# Designing a minibinder for KaiB

Our target is the circadian clock protein KaiB from Persicimonas caeni.

Target sequence: MSVNVNSASDVSTSSKNLHVAGDTPAGTRPMNKPSDQTLQLRLYVAPNSRASTLARRNLETALDILQPHEADVEVVDVTEHPRRAARDGALVTPLLVRVQPEPRRKVGGTLEDQKSLLAVLSGLS

Starting minibinder, 88 residues: SEEEEERAVENFVRTVEKDPNLRKEVKKLGITEEELKGIAKQAYAQYGIGEEELKKIFADLNQFRFFLIVLKFVLREEEEERRRRRRR

Predicted starting complex, target first:
């Protein structure tokens, strides 16, 4: 019969077209977020500090070697963000904090021991 | 323990008072004697700062200055927060 009127029912049936299961068939569900596997780092630094400059450079070098699929790296100036520094116990800088993967790890100093740094960044220690 | 905390605070303050360079940094930052004790207490009790980390902090004036900056900010911010809550 004139179910065609119902096709004009674009409105209501449009919402029923929302059963458009087809919109995401298989809905290749967006893969779970990389956040589950992300390397998350904070490097606490101080301004005008050679040690902080060296730590930053050494971290960058280690990341270039490791080539992590996804990394979230944040450089935090303790004089601009003293509350964040206090929360992570960054009372001596430079301090690298691996927030992810668990467990949290902290590495102080200039990060010149590349083998130790790579072990921390890769989760081996 | 409270006794270990008291000793740690006393040792910290004494170390600063005996070293003119450390005293100068405290003065530059406008830190009062009472605040210095509070900083020492907080470092020990809240952050677990022990003798090894204190050695590093005292040995490098830049480290000492930044250590003071962070804890001074935290102490004063906590006092402001308490005052705001009391005014409610």
């Amino acid at each position: 019969m004139s179910v065609n009127v119902n096709s004009a029912s674009d409105v209501s049936t449009s919402s029923k077209n929302l059963h458009v299961a087809g919109d995401t068939p298989a809905g290749t569900r967006p893969m779970n977020k990389p956040s589950d596997q992300t390397l998350q780092l904070r490097l606490y630094v101080a301004p005008n500090s050679r040690a902080s400059t060296l730590a930053r450079r050494n971290l960058e070098t280690a990341l270039d070697i490791l080539q992590p699929h996804e990394a979230d790296v944040e450089v935090v100036d303790v004089t601009e963000h003293p509350r964040r520094a206090a929360r992570d116990g960054a009372l001596v800088t430079p301090l690298l904090v691996r927030v992810q993967p668990e467990p949290r790890r902290k590495v102080g100093g200039t990060l010149e021991d590349q083998k130790s740094l790579l072990a921390v960044l890769s989760g081996l220690s | 323990s409270e006794e270990e905390e008291e000793r740690a605070v006393e040792n910290f303050v004494r170390t600063v008072e005996k070293d003119p360079n450390l005293r100068k940094e405290v003065k530059k930052l406008g830190i009062t004697e009472e605040e210095l004790k509070g900083i020492a207490k907080q470092a020990y009790a809240q952050y677990g700062i022990g003798e090894e980390e204190l050695k590093k902090i005292f040995a490098d004036l830049n480290q000492f200055r930044f250590f003071l900056i962070v804890l001074k900010f935290v102490l004063r911010e906590e006092e402001e927060e308490r005052r705001r809550r009391r005014r409610r």

Every structure and every effect on binding described here comes from computational prediction, and none from a laboratory measurement.

## Lys24Arg

We begin in helix 2 of the binder, swapping one positively charged side chain for another. Lys24 has no lasting contact with the target.

Following Lys24Arg, predicted binding is essentially unaltered. The arginine also stays clear of KaiB, which probably explains the indifference. Elsewhere, binder Phe66 picks up a contact with target Val78, to no evident benefit. The starting design remains the current lead.

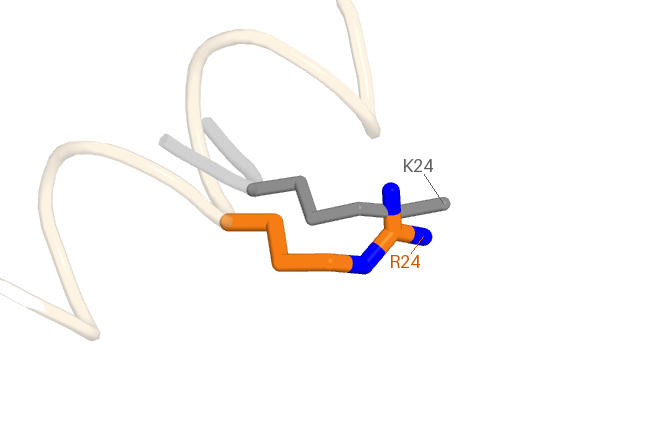
Lys24Arg, with the old side chain in gray and the new one in orange; target residues are blue in the close-ups, though none is near enough to appear here. Dashes in these pictures mark polar contacts in a single prediction; the text counts only contacts that most of the models share.

## Gln63Asn

In binder helix 5, Gln63 rests against target Val92 and hydrogen-bonds to the backbone of target Thr93. Asparagine keeps the amide but is one carbon shorter.

With Gln63Asn, predicted binding weakens sharply, and the binder can no longer be placed reliably on KaiB. Hydrogen bonds depend on distance and angle, so the shorter side chain may simply fail to reach. We keep glutamine.

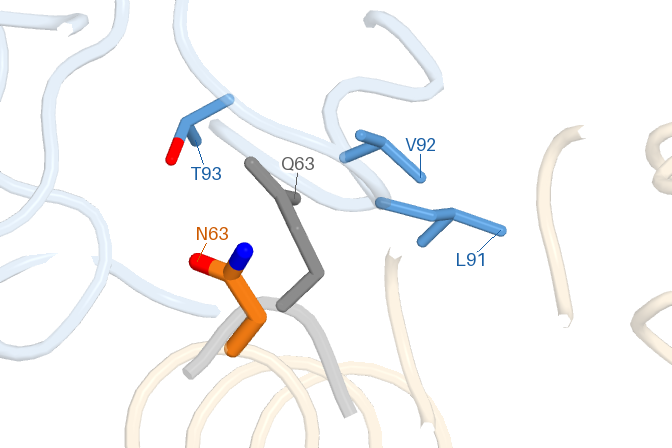
Gln63Asn beside target Leu91, Val92 and Thr93.

## Val70Tyr

Farther along that helix, Val70 nestles among target Pro82, Ala85, Ala86 and Leu91. This design gives it an aromatic ring tipped with a hydroxyl.

For this binder, Val70Tyr is predicted to hinder binding severely. There is no trustworthy complex to inspect, but a reasonable inference is that tyrosine is too big for the hollow these residues form. Valine stays.

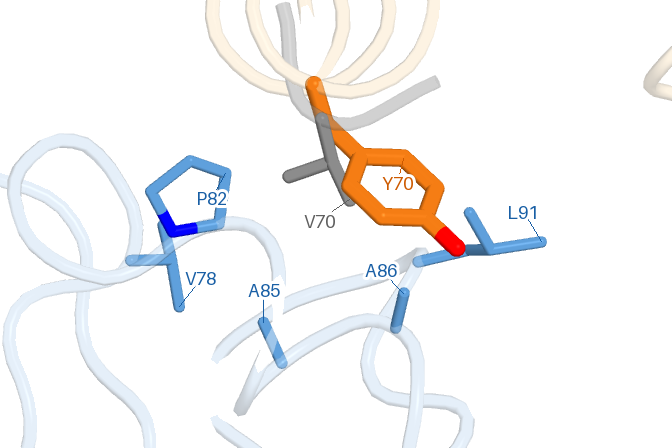
Val70Tyr among target Val78, Pro82, Ala85, Ala86 and Leu91.

## Leu71Trp

Next door, binder Leu71 leans on target Leu91. Tryptophan offers a broader, mostly nonpolar surface.

The expected effect of Leu71Trp on affinity is strongly detrimental, and the binder's placement becomes uncertain. A rigid double ring probably cannot fit where the two leucines meet, so the current lead stands.

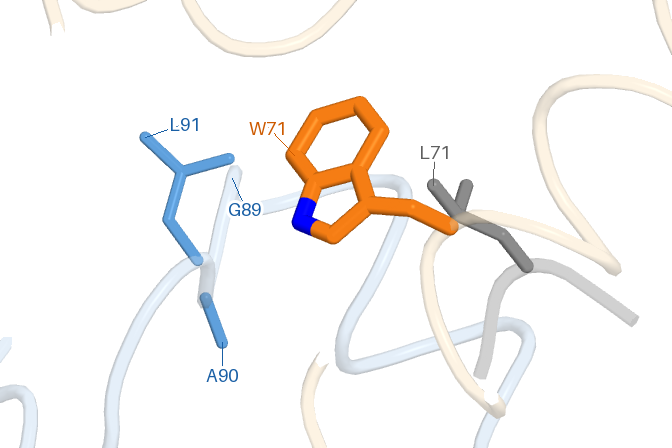
Leu71Trp near target Gly89, Ala90 and Leu91.

## Val74Thr

Val74, also in binder helix 5, only grazes target Ala86. Threonine has nearly the same shape, with a hydroxyl in place of a methyl group.

Computationally, the binder carrying Val74Thr compares unfavorably with the current lead, and no dependable bound arrangement emerges. Perhaps this position is sheltered enough that a hydroxyl gives up water without finding a new partner. We set the mutation aside.

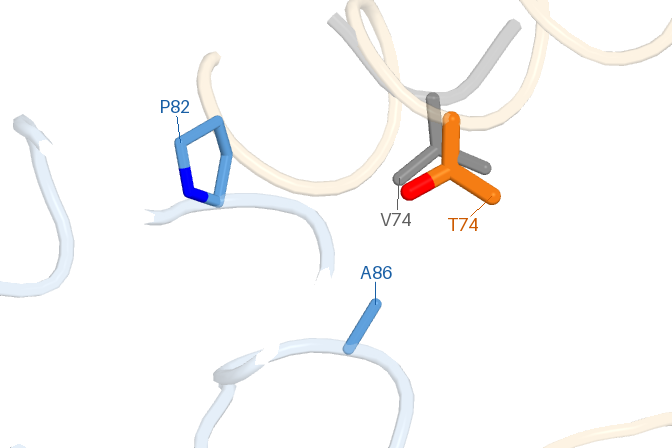
Val74Thr with target Pro82 and Ala86.

## Phe73Ala

The ring of binder Phe73 lies against Pro82 and Arg83 on a target helix. Alanine trims that side chain to a methyl group.

Following Phe73Ala, predicted binding is enhanced. Ala73 still meets target Pro82 but no longer reaches Arg83. The ring may have been crowding the target helix, a reminder that a contact need not be a helpful one. This design becomes the current lead.

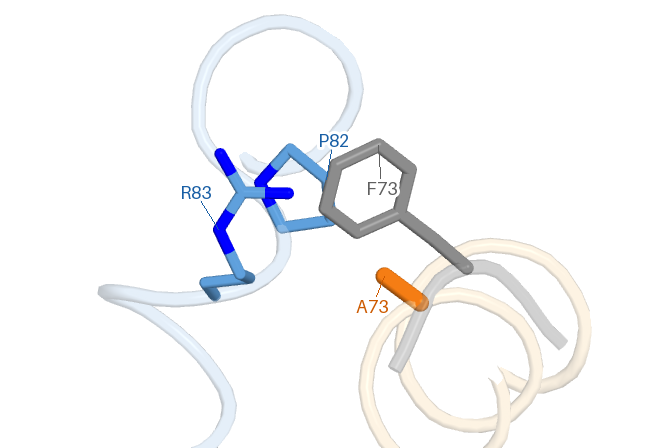
Phe73Ala opposite target Pro82 and Arg83.

## Val70Ile

With Ala73 in place, we return to binder Val70 and its target neighbors Pro82, Ala85, Ala86 and Leu91. Isoleucine adds a single carbon.

With Val70Ile, modelled binding holds roughly steady. Ile70 keeps those neighbors and also reaches target Val78. There seems to be room for the extra carbon, but it brings no clear gain in this design, and we continue with valine.

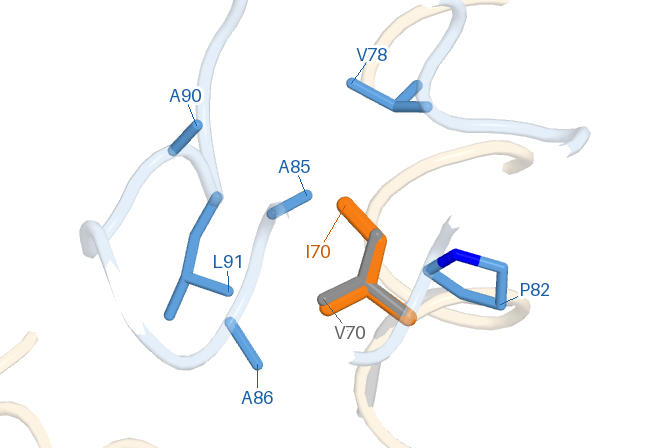
Val70Ile among target Val78, Pro82, Ala85, Ala86 and Leu91.

## Val70Phe

Now the same valine, in the same nonpolar hollow, becomes phenylalanine, an aromatic residue without tyrosine's hydroxyl.

For this binder, Val70Phe is expected to hinder binding greatly, and the prediction settles on no convincing complex. Since both aromatic residues fare badly, bulk is a likelier culprit than the hydroxyl. The current lead is unchanged.

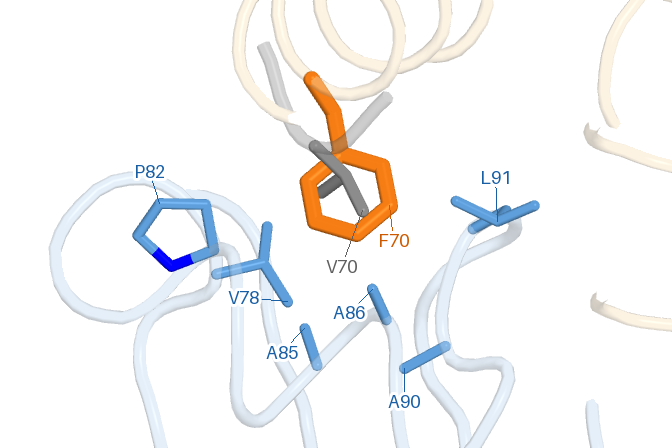
Val70Phe with target Val78, Pro82, Ala85, Ala86 and Leu91.

## Phe66Asn

One turn earlier in binder helix 5, Phe66 covers Ala46, Pro47, Val78 and Thr79 of the target. Asparagine is much smaller, and polar.

The predicted effect of Phe66Asn on affinity is strongly beneficial. Asn66 merely brushes the target loop residues Ala46, Val78 and Thr79. Other contacts shift as well: binder Glu53 meets target Val92 and binder Val70 meets target Val78, while binder Ile49 and Val70 both let go of target Leu91.

Removing the ring may let the helix settle more comfortably against the loops, though the contacts alone do not explain so large a gain. The current lead now carries Asn66 and Ala73.

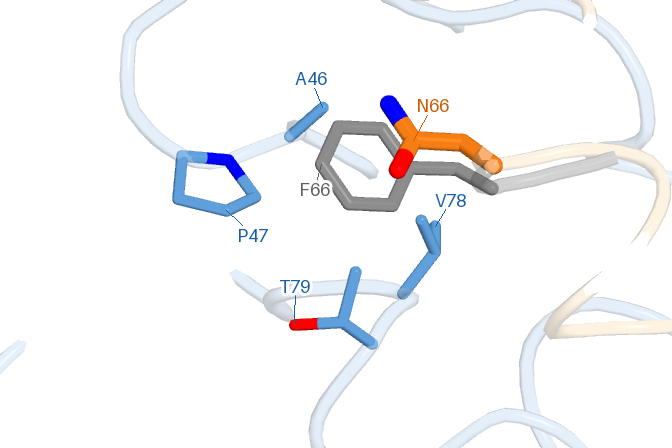
Phe66Asn beside target Ala46, Pro47, Val78 and Thr79.

## Val70Ala

In this new setting, binder Val70 touches target Val78, Pro82, Ala85 and Ala86. What happens if it shrinks to alanine?

Computationally, the binder carrying Val70Ala binds far less favorably than the current lead. Ala70 only skims target Val78, Pro82 and Leu91. Binder Ile49, Gln63 and Asn66 gain contacts with target Leu91, Val92 and Ala46, respectively, but these apparently cannot make up for an underfilled hollow. We retain valine.

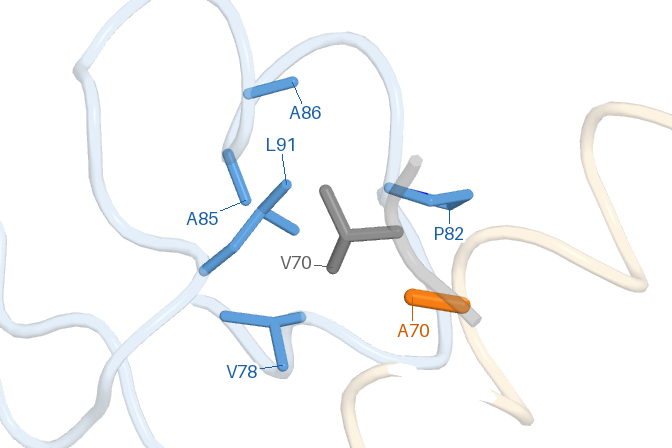
Val70Ala among target Val78, Pro82, Ala85, Ala86 and Leu91.

## Val74Leu

Binder Val74 now makes glancing contact with target Pro82, Arg83 and Ala86. Leucine keeps the position nonpolar and extends its reach.

Following Val74Leu, predicted binding is greatly reduced. Leu74 presses on target Ala86. Binder Tyr47 gains a hydrogen bond to that alanine's backbone and a contact with target Gly89, and binder Ile69 meets target Pro82. However, the salt bridge from binder Glu77 to target Arg83 disappears.

The longer side chain may push the helices out of alignment. Together with the threonine result, this suggests a position suited to something both compact and nonpolar, and Val74 stays.

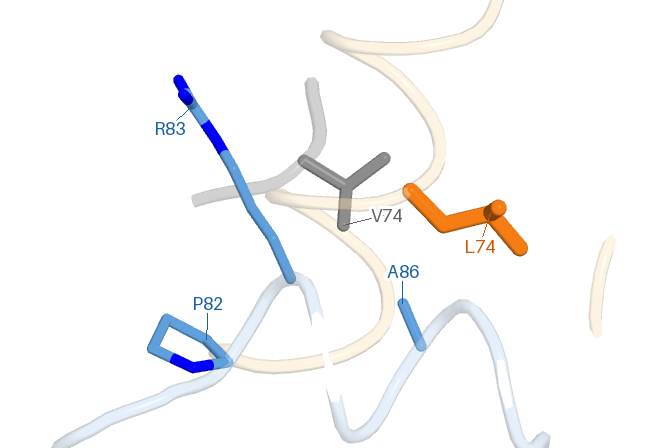
Val74Leu facing target Pro82, Arg83 and Ala86.

## Phe67Arg

Phe67, in binder helix 5, sits against Leu91 in a target loop. Arginine replaces its ring with a long, positively charged side chain.

With Phe67Arg, computed binding weakens drastically, leaving no reliable picture of the complex. The likely cost is trading a hydrophobic partner for a charge beside the target's leucine. We keep the ring.

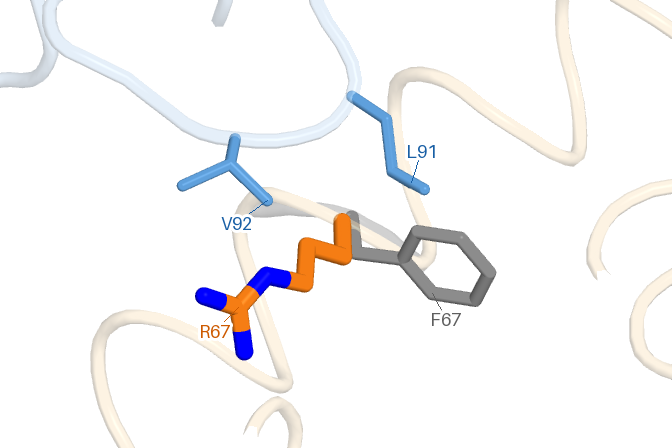
Phe67Arg near target Leu91 and Val92.

## Phe67Glu

This design puts the opposite charge at the same spot, with glutamate replacing the binder ring that touches target Leu91.

For this binder, Phe67Glu is predicted to hinder binding severely, and again the bound position is unresolved. With both charges faring poorly, the problem is probably the loss of nonpolar packing, whatever the sign. Phe67 remains.

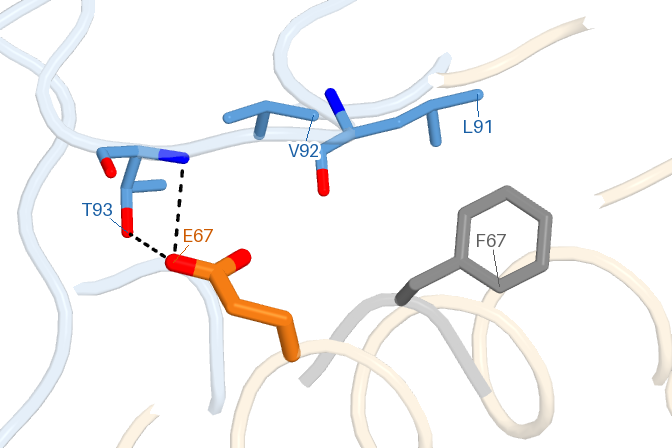
Phe67Glu near target Leu91, Val92 and Thr93.

## Val70Ile alongside Asn66

We meet Val70Ile again, this time in a binder that has Asn66. Here the valine contacts target Val78, Pro82, Ala85 and Ala86.

The expected effect on affinity is beneficial. Ile70 holds all those contacts and adds target Leu91, which binder Ile49 also regains. These are the very contacts lost with Phe66Asn. That may be why the extra carbon helps now, whereas earlier valine could already reach Leu91. A mutation's value can depend on its neighbors, and Ile70 joins the current lead.

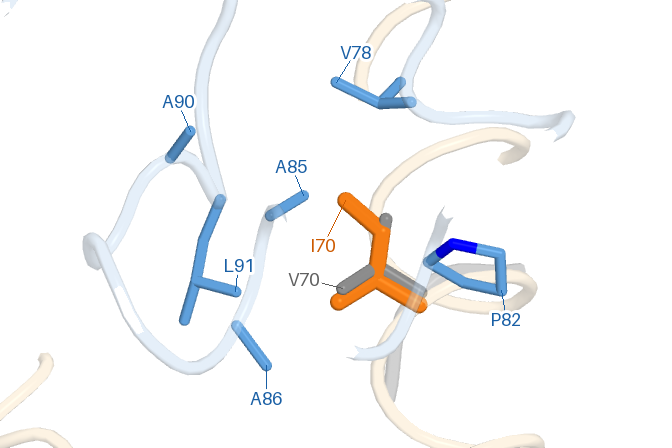
Val70Ile surrounded by target Val78, Pro82, Ala85, Ala86, Ala90 and Leu91.

## Phe58Leu

Over in binder helix 4, Phe58 makes no persistent contact with KaiB. Leucine is smaller but still hydrophobic.

Computationally, the binder carrying Phe58Leu binds comparably to the current lead. Leu58 does not engage the target either, and presumably the fold accepts both side chains. The mutation is not carried forward.

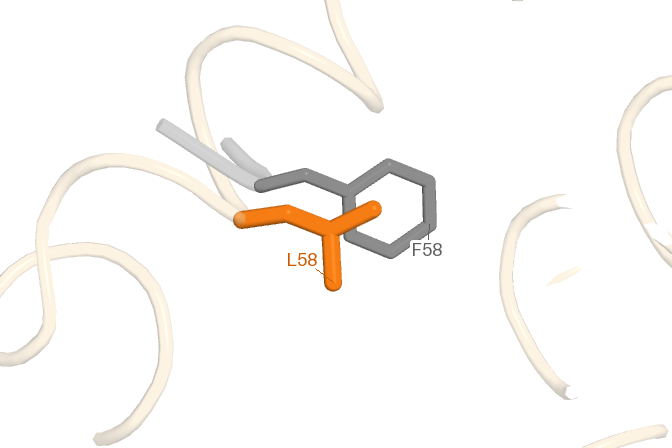
Phe58Leu, with no target residue close enough to show.

## Gln63Trp

In the current lead, binder Gln63 still forms its hydrogen bond to the backbone of target Thr93. Tryptophan exchanges the flexible amide for a large ring system.

Following Gln63Trp, predicted binding is sharply reduced. Trp63 lies against target Val92, but the hydrogen bond is gone, and binder Asn66 loses contact with target Val78. As with asparagine, the inference is that this site needs an amide with glutamine's reach. We keep Gln63.

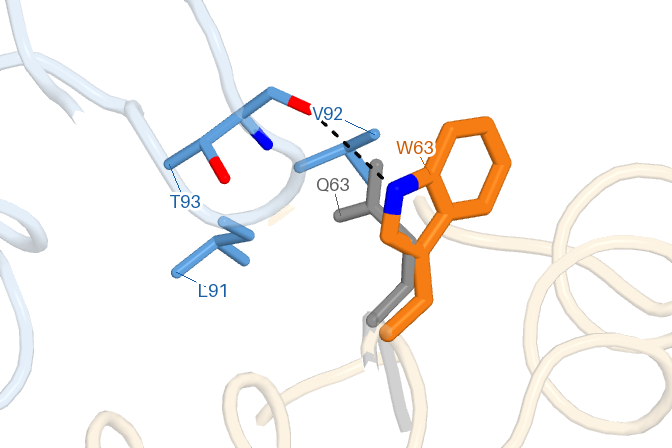
Gln63Trp beside target Leu91, Val92 and Thr93.

## Phe66Asn, Val70Ile and Phe73Ala together

The best design overall combines these three mutations, all in helix 5. It is predicted to bind far better than the starting design, and its interface is modelled with confidence.

Final sequence: SEEEEERAVENFVRTVEKDPNLRKEVKKLGITEEELKGIAKQAYAQYGIGEEELKKIFADLNQFRNFLIILKAVLREEEEERRRRRRR

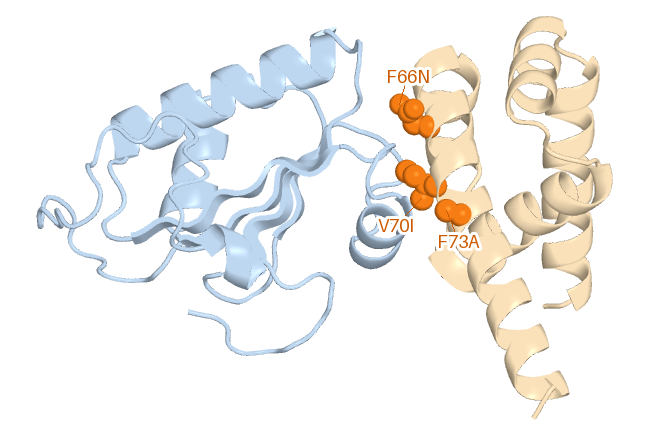
The whole final complex, with the target in pale blue, the binder in pale orange and the side chains changed by Phe66Asn, Val70Ile and Phe73Ala as orange spheres.

So what does KaiB want from a binder? The predictions favor a nonpolar center of closely matched size. Binder position 70 does best with a medium, branched side chain, here isoleucine, fitted among target Val78, Pro82, Ala85, Ala86 and Leu91. Binder Tyr47, Ile49, Phe67 and Leu71 also gather around target Leu91, while binder Ile57 and Ile69 meet target Val92 and Thr79, respectively.

Around that center, the predictions favor glutamine at binder position 63, reaching the backbone of target Thr93, and a compact, nonpolar valine at 74. The best design also preserves the salt bridge from binder Glu77 to target Arg83, although no mutation tests it directly. At binder positions 66 and 73, the smaller asparagine and alanine are preferred to phenylalanine, even though they touch less of the target.

What the predictions disfavor in the binder is an aromatic ring or alanine at 70, either charge at 67, tryptophan at 71, a polar or longer side chain at 74, and replacements at 63 that give up glutamine's reach or its amide.